A nanobody against an archaeal cyclophilin-like domain

The starting design is a nanobody that lays its CDR loops and part of its framework against the strands of its target, a cyclophilin TM1367-like domain-containing protein from a Thermoproteota archaeon. Every structure here is modelled, and every effect on binding is a computed judgement of the modelled interface, not a measurement.

Target sequence: MWGLVESVESYLVEVVMPSGKADIEIKRHLSPLTAERLYRNLPKRALVVRDGPKVYLFVEMTSKLEKGRRELRRGEVAFVPSKEALLIALKRMRLPSPVLLLGRVVSGLEVFESAATGQTAHVRRKDEP

Starting nanobody: QVQLVESGGGLVQAGGSLRLSCAASGSSIRGYLIGWYRQAPGKQREVVATSEDVDNLNYADSVKGRFTISRDNDKNTVDLQMNNLKPEDTADYYCRAILLSGSDDLPSYWGQGTQVTVSS

Backbone model:
Amino acid sequence: MWGLVESVESYLVEVVMPSGKADIEIKRHLSPLTAERLYRNLPKRALVVRDGPKVYLFVEMTSKLEKGRRELRRGEVAFVPSKEALLIALKRMRLPSPVLLLGRVVSGLEVFESAATGQTAHVRRKDEP
Amino acid sequence: QVQLVESGGGLVQAGGSLRLSCAASGSSIRGYLIGWYRQAPGKQREVVATSEDVDNLNYADSVKGRFTISRDNDKNTVDLQMNNLKPEDTADYYCRAILLSGSDDLPSYWGQGTQVTVSS
């Protein structure tokens, strides 16, 4: 029994927006290098930029090369290397360049629907009991 | 491609004023979100003020009422007027340009920074 532990490497990240709080689950296996770097660099104050169904949180973090993807589903969260930003997808979308999938919003997705350019988001680790 | 050059930094007494200027070249700043950021020693870089357009301006709570960002699309500049300066405003100040729409592949652009020191 002790040797049969499923690898559960998820990080919980809280995003505090002017409208409320949201929780993001980052699944480390999706983009391991980027996920680890993000979590180590928290907390961050991030500029919010809204572009229709895209909400960017500018965490200002470099990334290493990792395999990306060009499609996101509603509620998925990815890292965009060229902008050094997290992207929260409010709708299913196809992107012109690959992004590094990190995970998804697990609560409070509606908080990002009121996001507006120029706001500040506070991105921080969510403690586990 | 946008190149950004900050100017106007220096040493100022607490309660004084400085005006920083961000001059852009290589491309028009129209369509870019322009932000002023600062980084104090030992701290993370933080956004201070942003200009999405001439009339769409935002400020960090710590500078609201004291700092004014202004954009001149014809001169291709974005200025930061800093009044009633405090020692905690001491930092390197950076200008940043973020393309609001169009190609998502274009990186954001940073200036090299200008130092502001506020002495008591």

Numbering runs sequentially along each chain, without an antibody scheme. The nanobody's L33 in CDR1 and T50 in CDR2 rest on target L47, while R96 and I98 in CDR3 lie against target F58. Salt bridges join nanobody R96 to target E60, framework E46 to target R45, and CDR3's D104 to target K54. Each candidate carries one or more replacements and is compared with the current lead, initially this design.

The first candidate, R30->G in CDR1, leaves predicted binding about the same. Neither residue keeps a steady contact with the target. A backbone hydrogen bond appears between nanobody L99 and target K83, but the replacement is not kept.

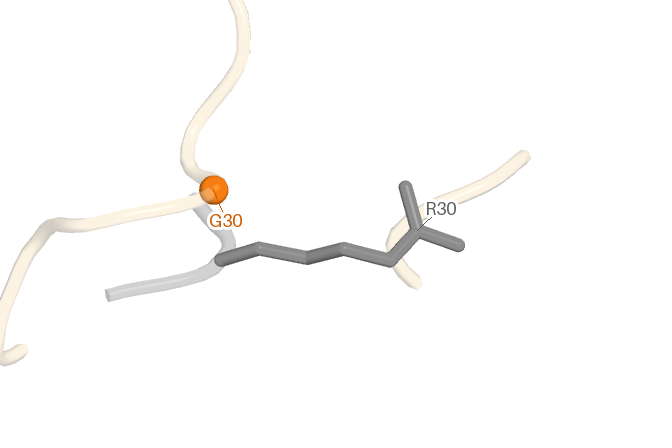
R30->G, with no target residue near enough to draw; close-ups show the old side chain in gray, the new in orange and target residues in blue. These views use one predicted model apiece and draw its polar contacts as dashes; some don't hold up in repeat predictions, and the text doesn't count them.

With I98->A in CDR3, predicted affinity is much lower. Isoleucine lies against the ring of target F58, whereas the alanine candidate cannot be placed reliably. A lone methyl group probably leaves too little nonpolar surface to cover the ring.

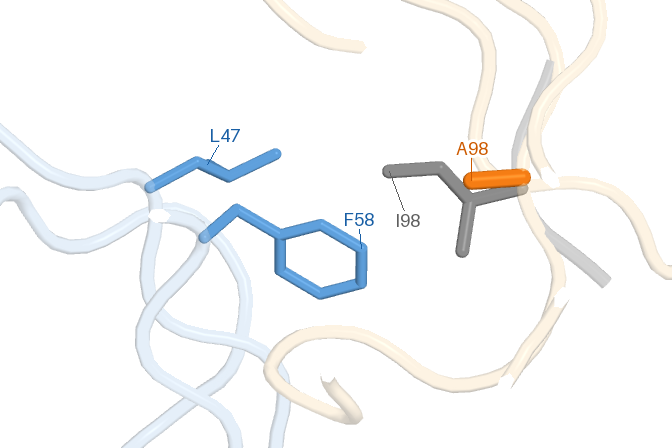
I98->A, laid onto the earlier pose, with target L47 and F58.

R96->I is expected to hurt. Arginine both leans on target F58 and pairs with target E60. Isoleucine is shorter and uncharged, so it cannot supply that salt bridge, which may be why the model settles on no dependable pose.

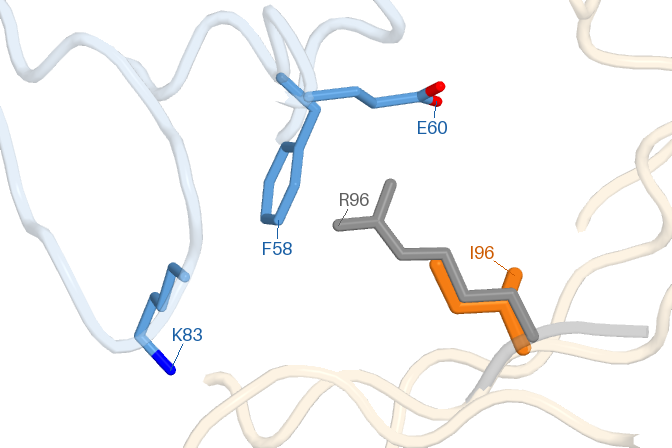
R96->I with target F58, E60 and K83.

D104->N makes no real difference in the prediction. Aspartate pairs with target K54 but also sits near the like-charged target D51. Asparagine gives up both interactions, stays against target P96 and hydrogen-bonds to the backbone of target S97. The gains and losses seem to cancel, and aspartate stays.

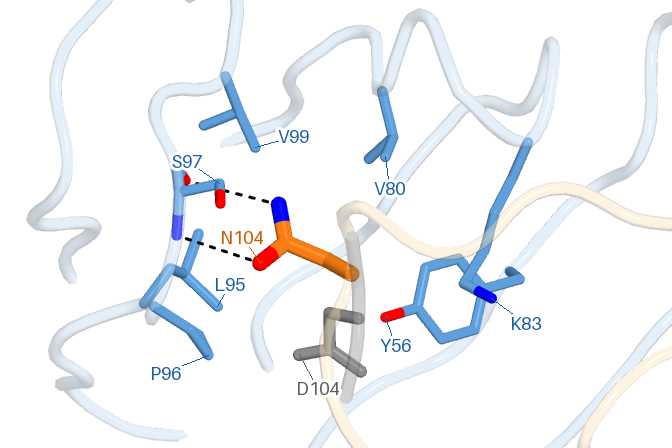
D104->N with target residues including Y56, P96 and S97.

The candidate with L100->F, also in CDR3, comes out behind in the prediction. Leucine only grazes target V49 and D51, and with phenylalanine the pose becomes uncertain. The larger, rigid ring may be hard to accommodate, though such light contacts offer little evidence.

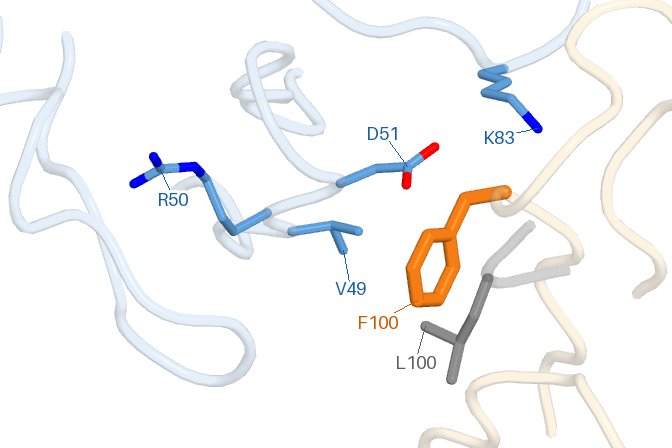
L100->F with target V49, R50, D51 and K83.

E52->K in CDR2 is predicted to boost binding. Both side chains rest on target T117, so the charge reversal creates no direct salt bridge. The differences lie elsewhere: nanobody R45 gains a backbone hydrogen bond to target K44, nanobody N58 bonds to the backbone of target G118, and nanobody Q44 switches from the backbone of target P43 to that of N41. Nanobody L33 loses touch with target T117. Lysine may favor a better seating of the whole domain, and this candidate becomes the current lead.

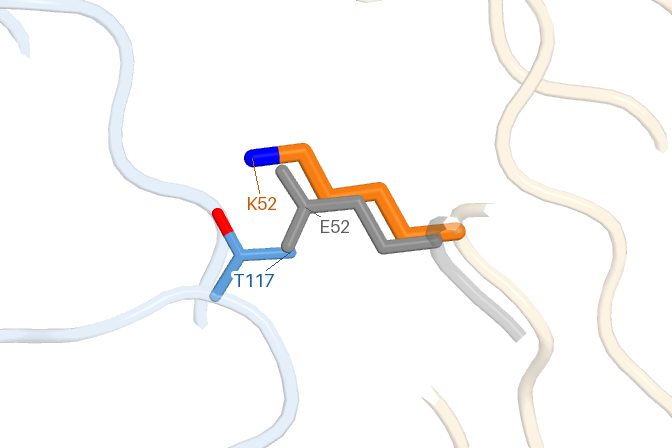
E52->K beside target T117.

Predicted affinity is essentially unchanged by D104->E. In the current lead, aspartate makes a backbone hydrogen bond to target S82, while glutamate merely brushes target K83. A longer acid apparently finds nothing more to hold, and it is not adopted.

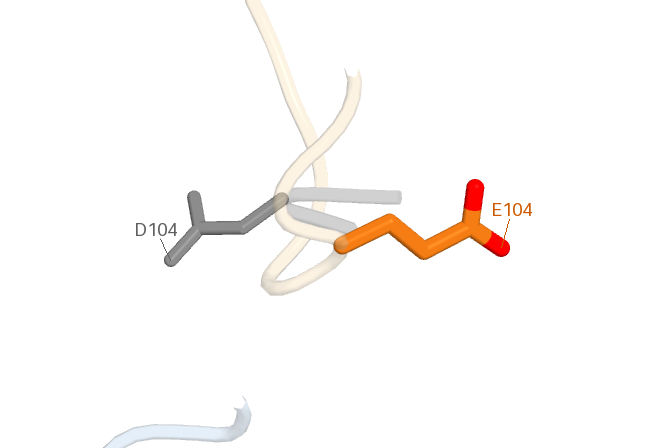
D104->E, with the old nanobody laid onto the new pose and no target residue in drawing range.

The next candidate combines V54->S and N56->T in CDR2 with S101->T in CDR3, and is predicted to bind more tightly. None of the new residues holds a steady target contact, and of the old ones only N56 skims target T117. Elsewhere, nanobody L100 settles against target T117, and nanobody D105 trades its hydrogen bond to target S97 for a salt bridge and backbone hydrogen bond with target K83. Contacts from nanobody N58 to target G118 and from nanobody D104 to target S82 are lost. The effect looks indirect, and this comparison cannot apportion it. All three replacements enter the current lead.

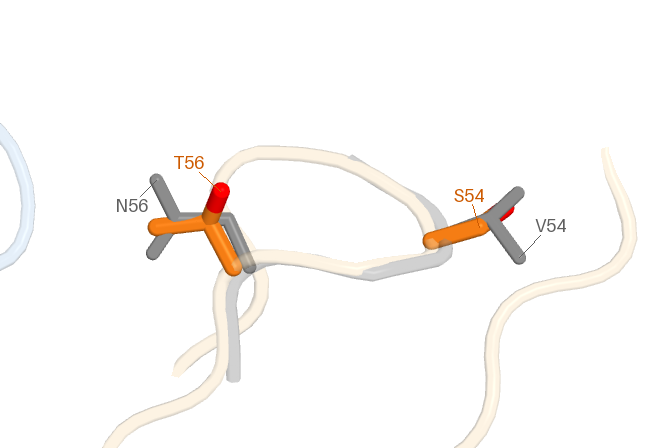
N56->T and V54->S, with the old nanobody laid onto the new pose and no target residue close by.

The reversion K52->E is expected to hurt badly. Glutamate still touches target T117, but the pose shifts. Backbone hydrogen bonds from nanobody R45 and V47 to target K44 and R45, respectively, disappear, as does the contact of nanobody L100 with target T117. This supports the inference that lysine helps set how the nanobody sits.

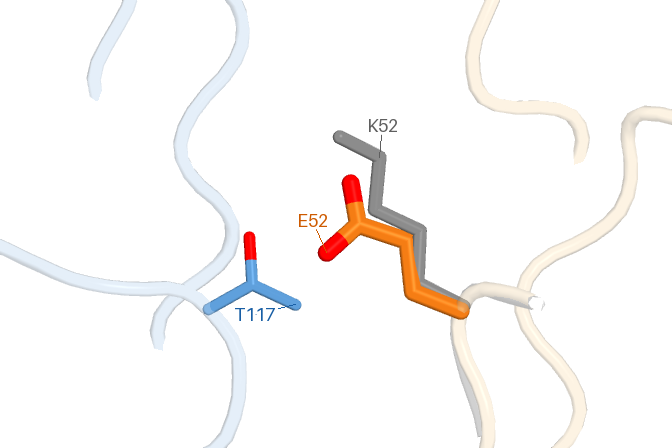
K52->E beside target T117, with the old nanobody laid onto the new pose.

Another reversion, S54->V, lowers predicted affinity. Neither residue steadily touches the target, yet the salt bridge from nanobody D105 to target K83 is lost. Serine therefore seems to account for some of the earlier combined gain, perhaps through loop conformation, although no direct contact explains it.

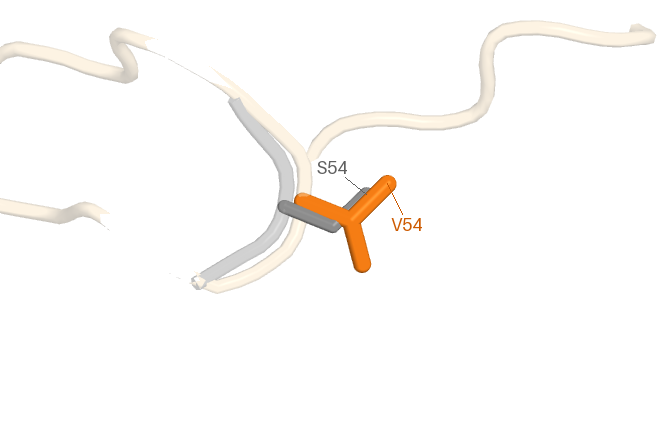
S54->V, with the old nanobody laid onto the new pose and no target residue near enough to show.

Together, N58->L, I98->Q and D105->A come out far behind in the prediction. In the current lead these nanobody positions provide a hydrogen bond to target R45, nonpolar contact with target F58 and the salt bridge to target K83. Each replacement removes the chemistry suited to its partner, and no trustworthy pose emerges. The loss cannot be assigned to any one of them.

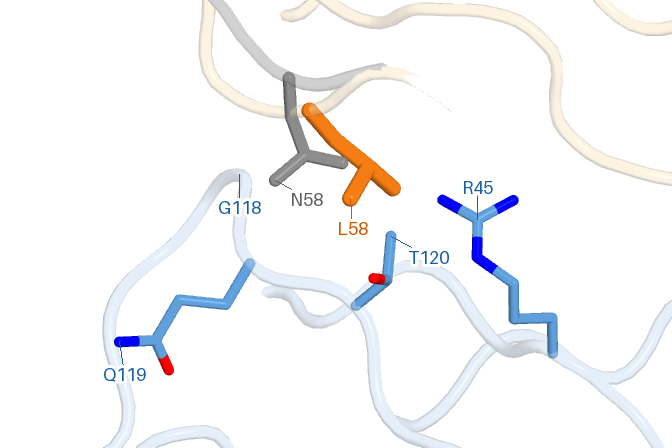
N58->L, laid onto the earlier pose, with target R45, G118, Q119 and T120.

R30->G, now made in the current lead, is expected to help. Again neither residue has a steady target contact, so the contacts do not explain the result. Glycine may relax CDR1 in a way that matters only alongside the intervening replacements. This time it is carried forward.

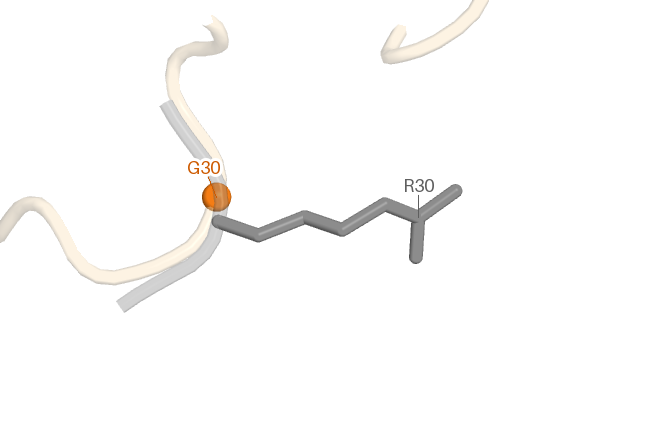
R30->G, with no target residue within drawing distance.

D104->W is predicted to boost binding greatly. Aspartate here makes a backbone hydrogen bond to target K83 and sits near the negative charge of target D51. Tryptophan keeps that bond, removes the charge conflict and nestles among target K54, Y56, V80, L87, L95, P96, S97 and V99, also hydrogen-bonding to S97. Since asparagine removed the charge earlier without benefit, the likely gain is the burial of a large ring in a mostly nonpolar pocket. Nanobody L33 regains target T117, while nanobody D105 loses its backbone bond to target K83 and nanobody L106 leaves target V49. This candidate becomes the current lead.

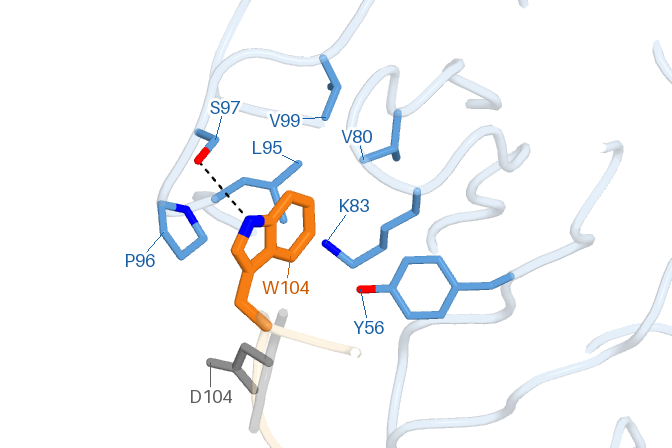
D104->W among target Y56, V80, K83, L95, P96, S97 and V99.

The candidate carrying L33->R is predicted to bind far more weakly. Leucine sits against target L47 and T117. Arginine instead forms salt bridges with target E60 and E84, in a different pose. Those pairs evidently fail to compensate for abandoning an arrangement that suits a compact nonpolar side chain.

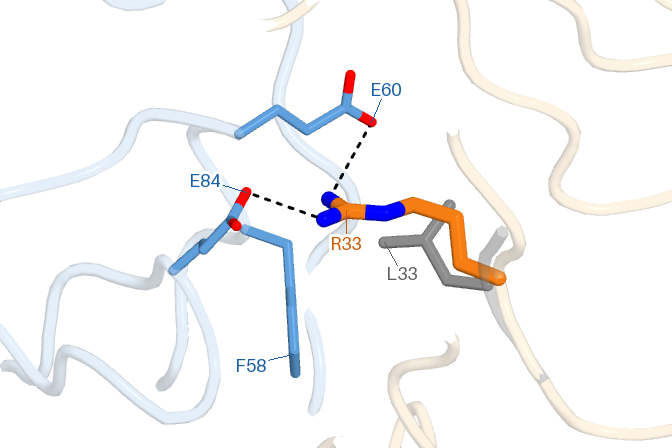
L33->R with target F58, E60 and E84, the old nanobody laid onto the new pose.

R96->H is predicted to diminish binding. Histidine, shorter and mostly neutral, loses the salt bridge to target E60 and only lightly meets target L47. Nanobody Y37 also loses its hydrogen bond to that glutamate. Nanobody R45 takes over the pairing with E60 but gives up its backbone bond to target K44. As with isoleucine, the result suggests that position 96 needs arginine's reach and charge.

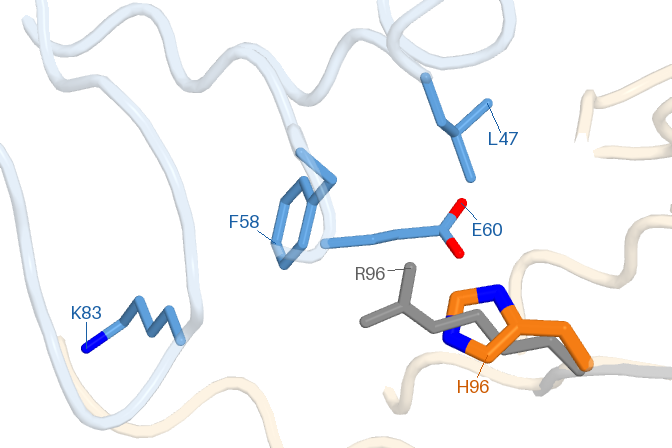
R96->H with target L47, F58, E60 and K83.

Predicted affinity falls sharply with L33->F. Phenylalanine keeps leucine's contacts with target L47 and T117 and adds target G118. However, nanobody T50 loses its hydrogen bond to the G118 backbone, and nanobody R45 and V47 lose contacts with target K44 and R45. The ring may wedge the surfaces apart. Taken with arginine, this suggests little room for anything larger than leucine.

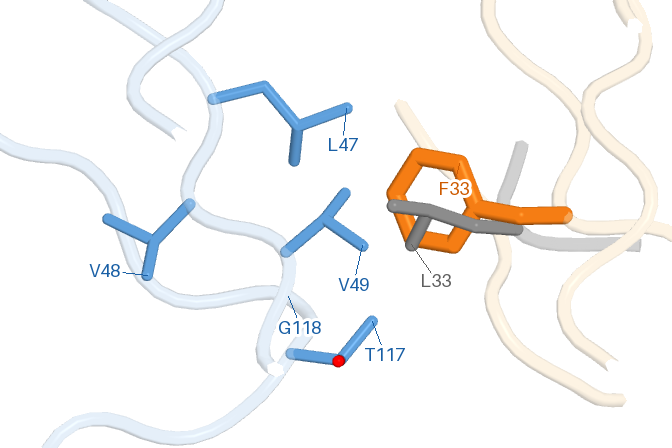
L33->F with target L47, V48, V49, T117 and G118.

I98->L comes out behind in the prediction. Leucine still meets target F58 and also reaches target V49, but nanobody W104 loses its hydrogen bond to target S97 and nanobody R45 its backbone bond to target K44. Nanobody L33 slides from target T117 to G118. Despite new hydrogen bonds from nanobody Q44 and N58, isoleucine's branching appears to fit better, so shape seems to matter as well as nonpolar bulk.

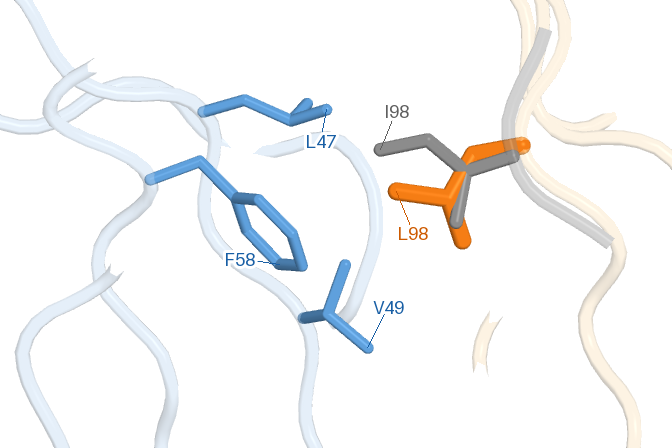
I98->L with target L47, V49 and F58.

Combining N58->V, I98->Y and L100->Q is expected to hurt severely, and the model cannot place this candidate with confidence. Valine cannot reproduce asparagine's hydrogen bond to target T120, tyrosine brings extra bulk to target F58, and glutamine puts a polar group where leucine meets target V49 and T117. Any of these could contribute.

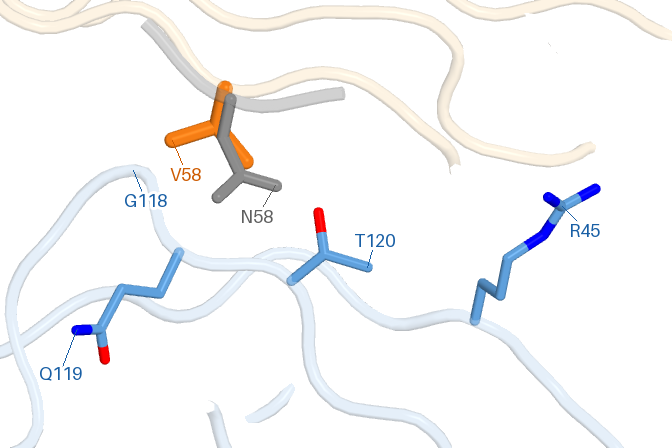
N58->V with target R45, G118, Q119 and T120.

The best design overall carries R30->G, E52->K, V54->S, N56->T, S101->T and D104->W. It has a confidently modelled interface and is predicted to bind much more tightly than the start.

Final nanobody: QVQLVESGGGLVQAGGSLRLSCAASGSSIGGYLIGWYRQAPGKQREVVATSKDSDTLNYADSVKGRFTISRDNDKNTVDLQMNNLKPEDTADYYCRAILLTGSWDLPSYWGQGTQVTVSS

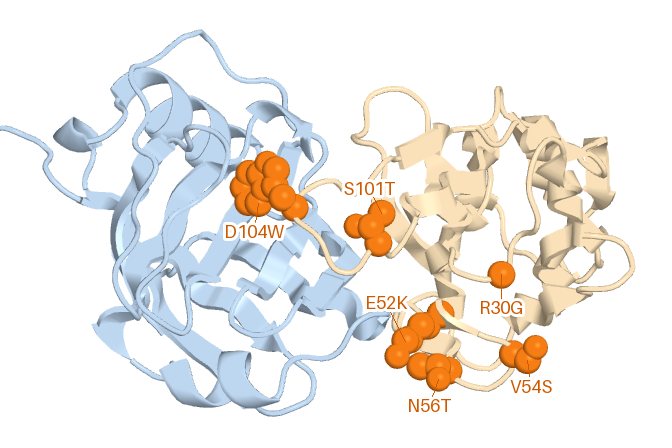
The whole final complex, with the target pale blue, the nanobody pale orange and side chains that differ from the start as orange spheres.

Against this target, the predictions favor a large aromatic side chain, tryptophan, at nanobody position 104, filling the pocket around target Y56, V80, L87 and V99. They favor closely fitted aliphatic residues on the neighboring strands: nanobody L33 on target L47, I98 on target F58, and L100 on target V49 and T117. Arginine is preferred at nanobody position 96 to pair with target E60, and the favored pose keeps the framework's backbone bonds to target K44 and R45. Lysine at nanobody position 52, serine at 54 and, depending on context, glycine at 30 appear to help indirectly. The predictions argue against extra bulk at nanobody positions 33 and 100, a smaller or reshaped side chain at 98, loss of the charge at 96, and glutamate at 52. Added contacts tend not to pay when they unsettle the rest of the interface.